Nanobody variants against a NifU C-terminal domain protein

The target is NIF system FeS cluster assembly NifU C-terminal domain-containing protein.

Target sequence: MPELKDKITDRLNELRTFLQSDGGDLEIIAIEGKVVRLKLRGACGGCPHAAMTIKNGLERVLREEIDPEIVIERVI

Starting nanobody, numbered sequentially like the target: QVQLQESGGGLVQPGGSLRLSCAASGFIGLMDPSYWVRQAPEKGLEWVSTIIALLGVTWYKDSVKGRFTVSRDNAKNTLYLQMNSLKPEDAAQYYCATEDYYSNDGLYYRGQGTQVTVSS

Nothing here is measured: all structures and binding effects are computational predictions.

Variant 1. Carrying Met31Val, the binder is predicted to bind the target less readily. In the starting design, our first template, Met31 in CDR1 rests against target Leu19, and its backbone hydrogen-bonds to target Asp22. The variant has no reliable pose, so it is only an inference that valine lacks the necessary reach. Met31 stays.

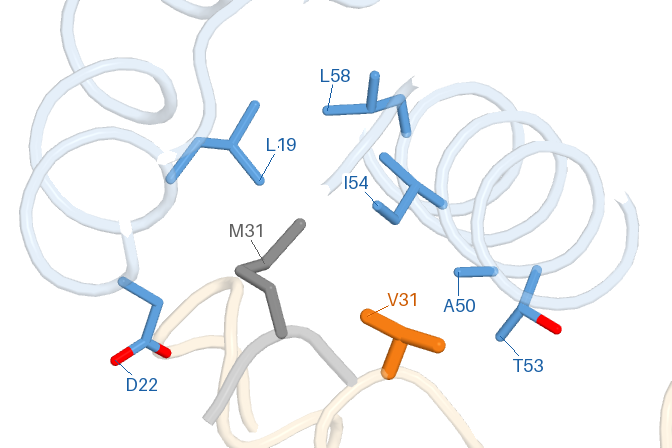
Met31Val near target Leu19 and Asp22, with the old side chain gray, the new one orange and target residues blue. Each close-up shows one of several predicted models, with close polar atoms joined by dashes; the text goes by what most predictions agree on, which may be fewer bonds.

Variant 2. With Tyr35Leu, Leu55Val and Trp59Tyr, the binder is expected to bind less avidly. In the template, Tyr35 hydrogen-bonds to target His49, Leu55 nestles among target Leu15, Gly57, Leu58 and Val61, and Trp59 lies along the target helix from Thr53 to Arg60. Each swap shrinks a contacting side chain, but the resulting pose is uncertain and no single swap can be blamed. None is kept.

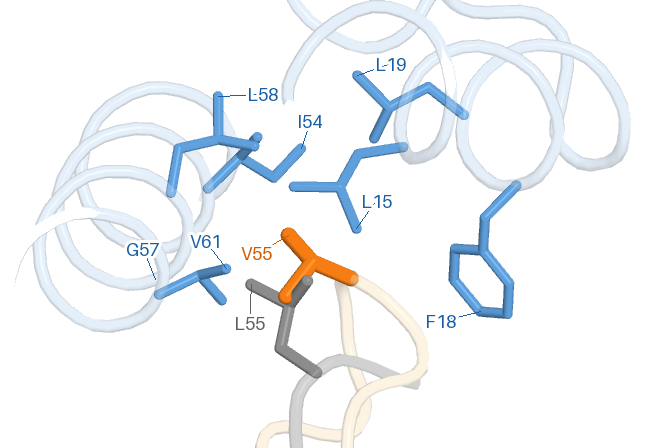
Leu55Val among target Leu15, Gly57, Leu58 and Val61.

Variant 3. Applied to the template, Tyr101Asn is predicted to disfavor binding. Tyr101 in CDR3 has no consistent target contact at this stage, and the variant cannot be placed reliably, so the contacts do not explain the loss. Tyr101 stays.

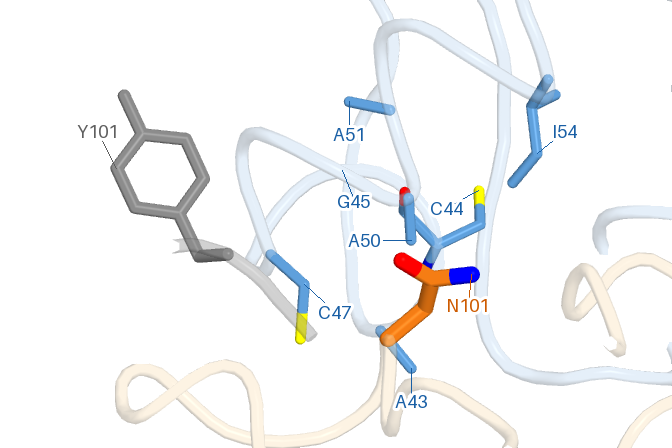
Tyr101Asn laid onto the template's pose, near target Cys44, Ala50 and Ile54.

Variant 4. Leu55Ile is a computed loss for binding. The CDR2 leucine sits between target helices, against Leu15, Gly57, Leu58 and Val61, whereas the isoleucine variant finds no dependable pose. The side chains are equal in size, which suggests that branching next to the backbone fits poorly here. Leu55 stays.

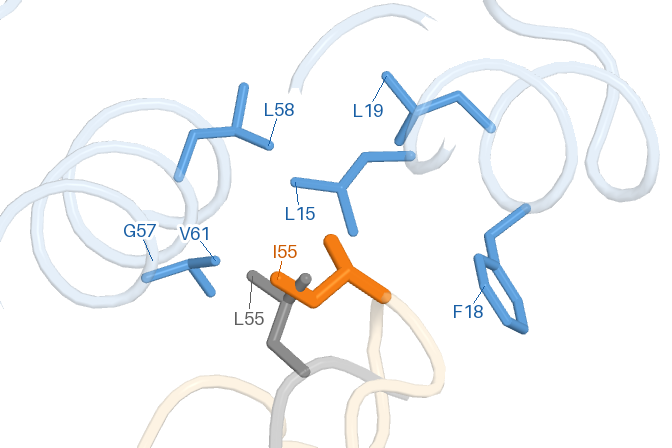
Leu55Ile beside target Leu15, Leu58 and Val61.

Variant 5. For Pro33Lys, the predicted outcome is a loss of affinity. Pro33 in CDR1 lies against target Ala50, Thr53 and Ile54, and with lysine the placement becomes uncertain. A long, charged side chain probably suits this largely nonpolar helix face less well than a compact ring. The swap is dropped.

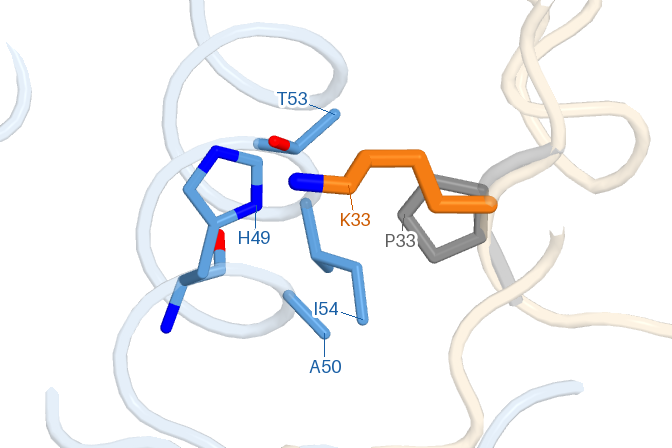
Pro33Lys laid onto the template's pose, near target Ala50, Thr53 and Ile54.

Variant 6. Looking at Thr58Trp, the computed binding verdict is unfavorable. Thr58 in CDR2 hydrogen-bonds to target Arg60 through its backbone, which tryptophan could in principle do too. With no trustworthy pose for the variant, the cause remains open. Thr58 stays.

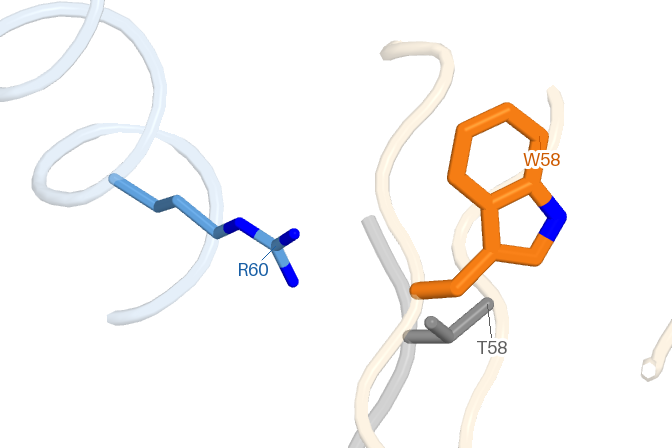
Thr58Trp beside target Arg60.

Variant 7. Carrying Tyr102Phe, the binder is now predicted to bind more readily. Tyr102 in CDR3 has no stable contact, but Phe102 meets target Leu19, Arg41 and Ile54. Its neighbor Tyr101 gains contact with target Leu40 and backbone-to-backbone hydrogen bonds with target Ala43 and Cys44. Removing the hydroxyl plausibly lets the ring settle on nonpolar surface and draw the loop in. This variant becomes the template.

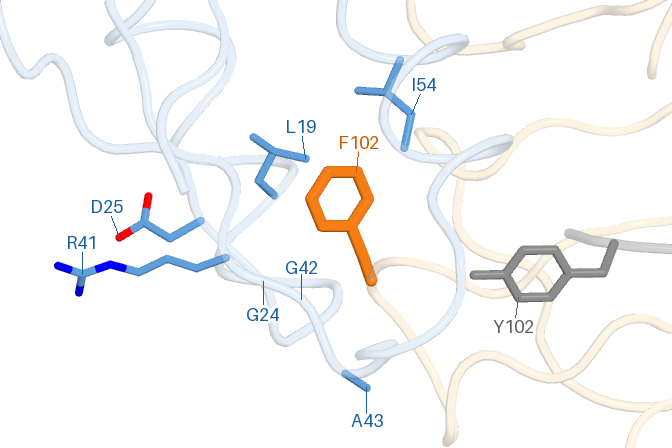
Tyr102Phe near target Leu19, Arg41 and Ile54, with the old binder laid onto the new pose.

Variant 8. With Gly29Asn, Ile52Val and Tyr101Leu, the binder is expected to bind far less avidly. In the template, Gly29 grazes target Asp22, Ile52 leans on target Thr53 and Ile54, and Tyr101 spans target residues including Leu40, Cys47, Ala51 and Ile54. The variant's pose is unresolved. Losing the aromatic ring may be costly, but the swaps are not separated, and all are dropped.

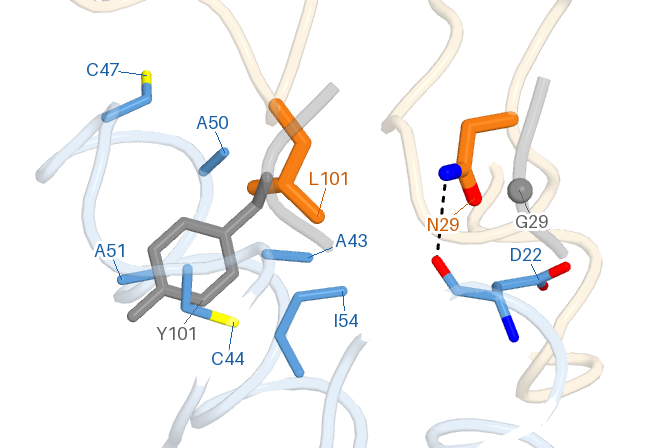
Tyr101Leu and Gly29Asn with target Asp22, Cys44, Ala50 and Ile54.

Variant 9. Applied to the template, Tyr35Leu is roughly binding-neutral in the prediction. Tyr35 in CDR1 touches and hydrogen-bonds to target His49, while leucine makes no lasting contact. That interaction therefore seems dispensable. The template keeps Tyr35.

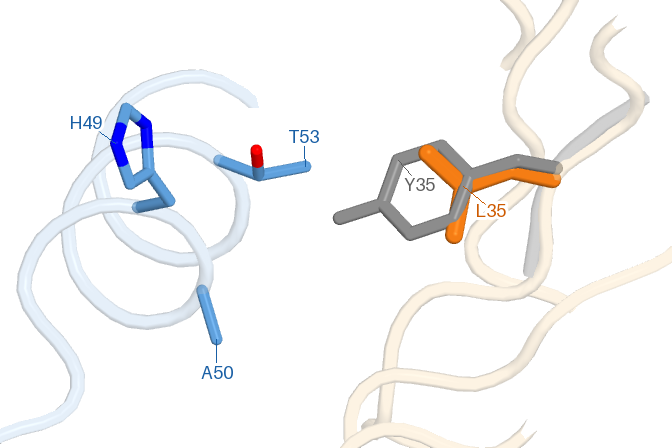
Tyr35Leu near target His49, Ala50 and Thr53.

Variant 10. Leu54Gly, Tyr101Phe and Asn104Glu together are a predicted gain for binding. Leu54 in CDR2 contacts target Leu15 and Phe18, whereas glycine only brushes Phe18. Phe101 retains target Leu40, Ala50, Ala51 and Ile54 and the backbone bond to Cys44, while Glu104 loses a faint touch on target Ala43. Binder Leu30 and Met31 now reach target Phe18, perhaps using room that Leu54 vacates, and the Met31 backbone bonds to target Asp22. Binder Met31, Trp59 and Phe102 let go of target Leu58, Arg60 and Arg41, respectively. No swap can take individual credit, and all three enter the template.

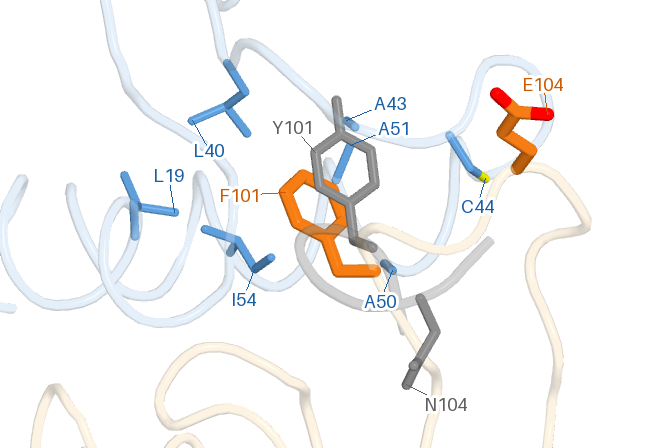
Tyr101Phe and Asn104Glu with target Leu40, Ala43, Cys44 and Ile54.

Variant 11. For Leu107Gly, the predicted outcome is a large gain of affinity. Leu107 in CDR3 has no persistent target contact, and glycine only skims target Cys47. Elsewhere, binder Phe101 gains target Gly42, and binder Asp32 no longer sits close to the like-charged target Asp22. The benefit is probably indirect, with glycine's small size or flexibility letting CDR3 seat better. Gly107 joins the template.

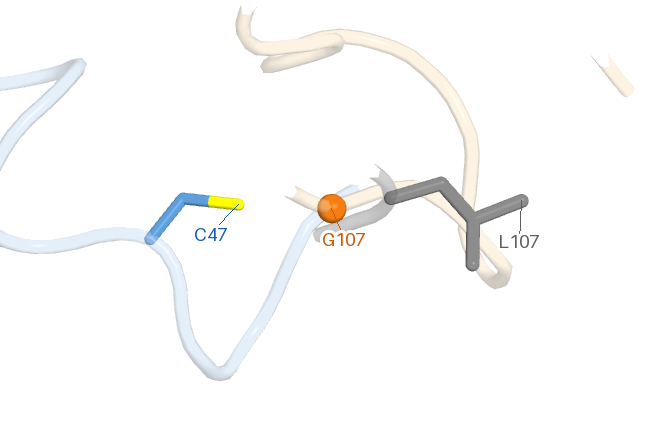
Leu107Gly near target Cys47.

Variant 12. Looking at Asp100Glu, the modelled binding verdict is unfavorable. Asp100 in CDR3 lightly touches target Cys44 and Cys47, and glutamate grazes only Cys47. Binder Glu99 loses its hydrogen bond to the target Ala50 backbone, and binder Phe101 trades target Gly42 for Ala43. Target Asp22 gains contact with binder Met31 but is again near binder Asp32. The longer side chain may shift the loop, and it is not kept.

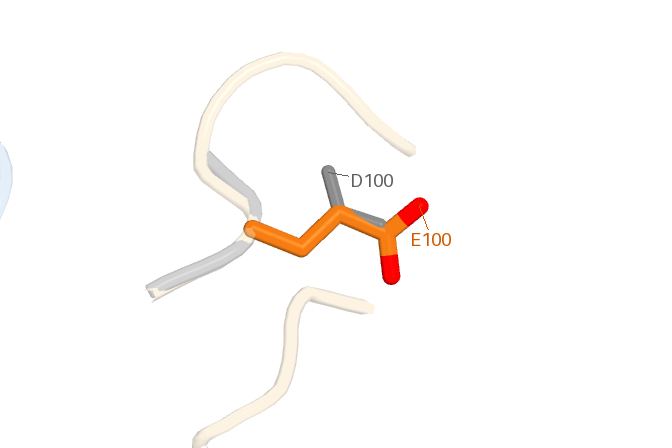
Asp100Glu, with no target residue close enough to draw.

Variant 13. Carrying Leu55Tyr, the binder is predicted to bind far less readily. Tyrosine keeps leucine's contacts with target Leu15, Gly57, Leu58 and Val61 and adds hydrogen bonds to the target backbone at Ile54 and Leu58. The contacts alone do not explain the loss, though a bulky, polar-tipped ring may strain a site that suits leucine's shape. Leu55 stays.

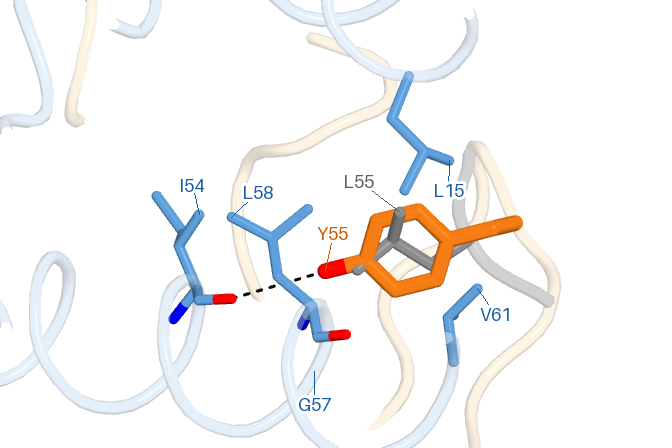
Leu55Tyr among target Leu15, Ile54, Leu58 and Val61.

Variant 14. With Phe102Tyr, the binder is expected to bind far less avidly. Phe102 contacts target Leu19, Asp22, Gly24 and Ile54. Tyrosine lies against target Asp22, Gly23 and Gly24, giving up the hydrophobic partners. As in variant 7, the hydroxyl appears to keep the ring off the nonpolar patch. Phe102 stays.

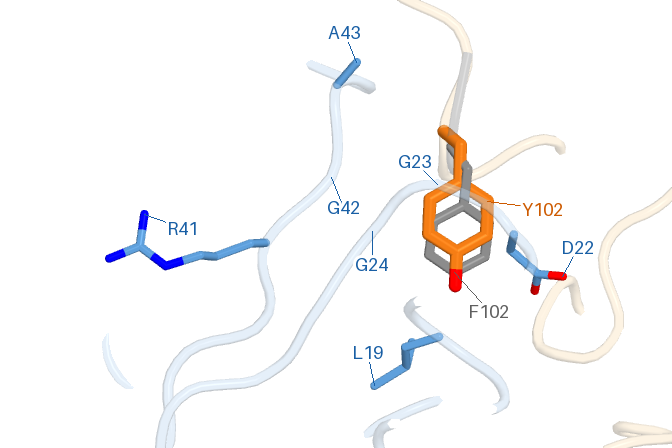
Phe102Tyr near target Leu19, Asp22, Gly23 and Gly24.

Variant 15. Applied to the template, Tyr35Asn, Phe101Glu and Ser103Met are predicted to disfavor binding strongly. None of the new residues holds a target contact. Phe101's broad packing and backbone bonds vanish, as do the light touches of Tyr35 on target Thr53 and Ser103 on target Ala43 and Cys44. Binder Phe102 also leaves target Leu19, Asp22 and Gly24, although binder Glu99 gains a hydrogen bond to target Thr53. A charge at the hydrophobic Phe101 site is a plausible cause, but is not tested alone. All three swaps are dropped.

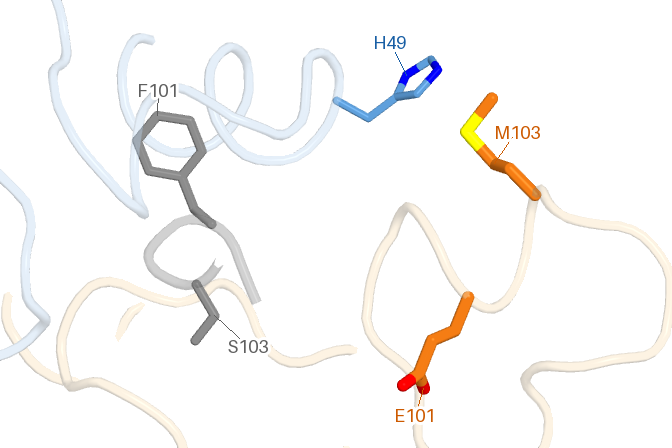
Phe101Glu and Ser103Met with target His49, the old binder laid onto the new pose.

Variant 16. Gly107Ile is a large computed loss for binding. The light contact with target Cys47 disappears, and binder Asp32 again approaches target Asp22. This resembles the earlier Leu107 state, suggesting that bulk here hinders the seating of CDR3. Gly107 stays.

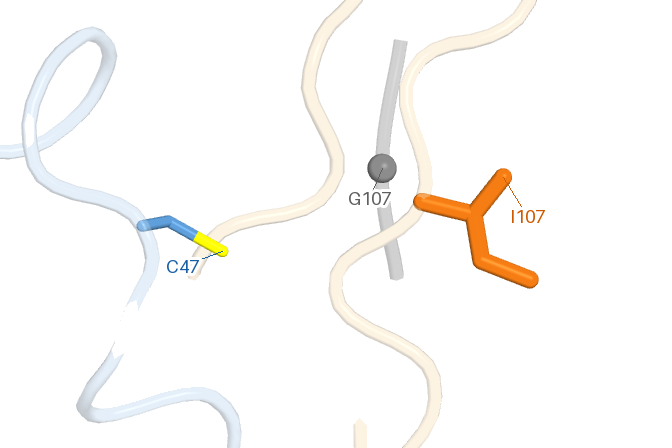
Gly107Ile near target Cys47.

Variant 17. For Gly107Val, the predicted outcome is a large loss of affinity. Although smaller than isoleucine, valine also loses target Cys47 and brings back the same like-charge approach. The position seems to need glycine's minimal size or backbone freedom, and these swaps cannot tell which. The template is unchanged.

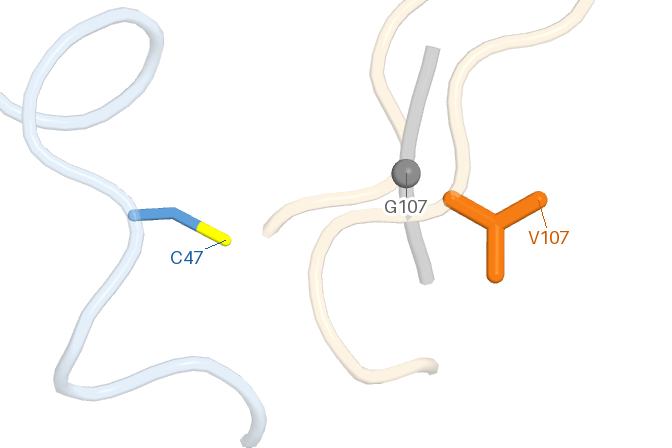
Gly107Val near target Cys47.

Variant 18. Looking at Tyr35His, the computed binding verdict is unfavorable. Tyr35 now only brushes target Thr53, and histidine brushes target His49 instead. Binder Trp59 gains target Thr53, while binder Asp32 nears target Asp22. Since leucine is tolerated here on an earlier template, the loss may reflect that repulsion more than any missing tyrosine contact. Tyr35 stays.

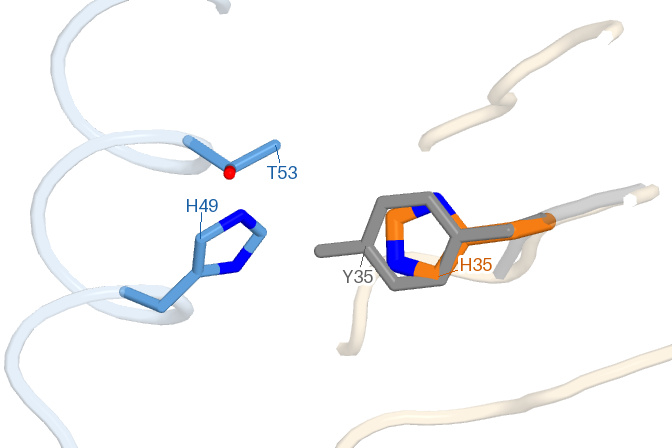
Tyr35His near target His49 and Thr53.

The best design is variant 11, which carries Leu54Gly, Tyr101Phe, Tyr102Phe, Asn104Glu and Leu107Gly. It is predicted to bind far better than the start, and its interface is modelled with confidence.

Final sequence: QVQLQESGGGLVQPGGSLRLSCAASGFIGLMDPSYWVRQAPEKGLEWVSTIIAGLGVTWYKDSVKGRFTVSRDNAKNTLYLQMNSLKPEDAAQYYCATEDFFSEDGGYYRGQGTQVTVSS

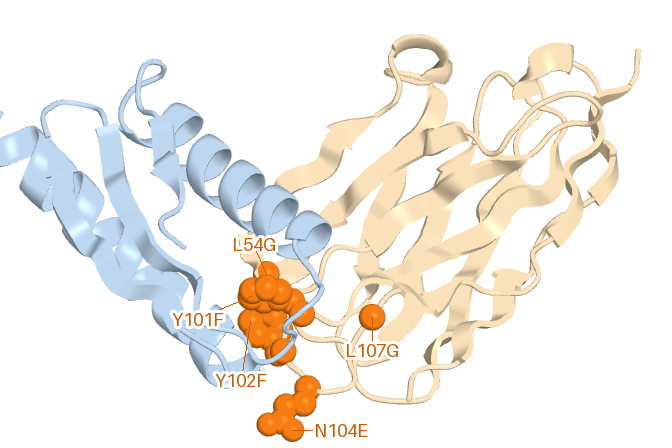
The final complex, with the target pale blue, the binder pale orange and side chains that differ from the start as orange spheres.

The predictions favor a binder that covers this target's nonpolar surface with closely fitting side chains. In CDR3, that means phenylalanine at 102 against target Leu19 and Ile54, an aromatic ring at 101 against target Leu40, Ala50, Ala51 and Ile54, and glycine at 107. In the other loops, they favor leucine at 55 between the target helices, methionine at 31 against target Phe18 and Leu19, and compact proline at 33, with binder Ile52, Val57 and Trp59 extending the contact along the helix. Hydrogen bonds involving backbone atoms tie binder Leu30 and Met31 to target Asp22, binder Thr58 to target Arg60, binder Glu99 to target Ala50, and binder Phe101 to target Ala43 and Cys44.

On the binder, the predictions disfavor a hydroxyl on ring 102, isoleucine or tyrosine at 55, branched side chains at 107, valine at 31, lysine at 33, histidine at 35, tryptophan at 58, glutamate at 100 and asparagine at 101. They also tend to favor poses that keep binder Asp32 away from target Asp22, although no swap tests that pair directly.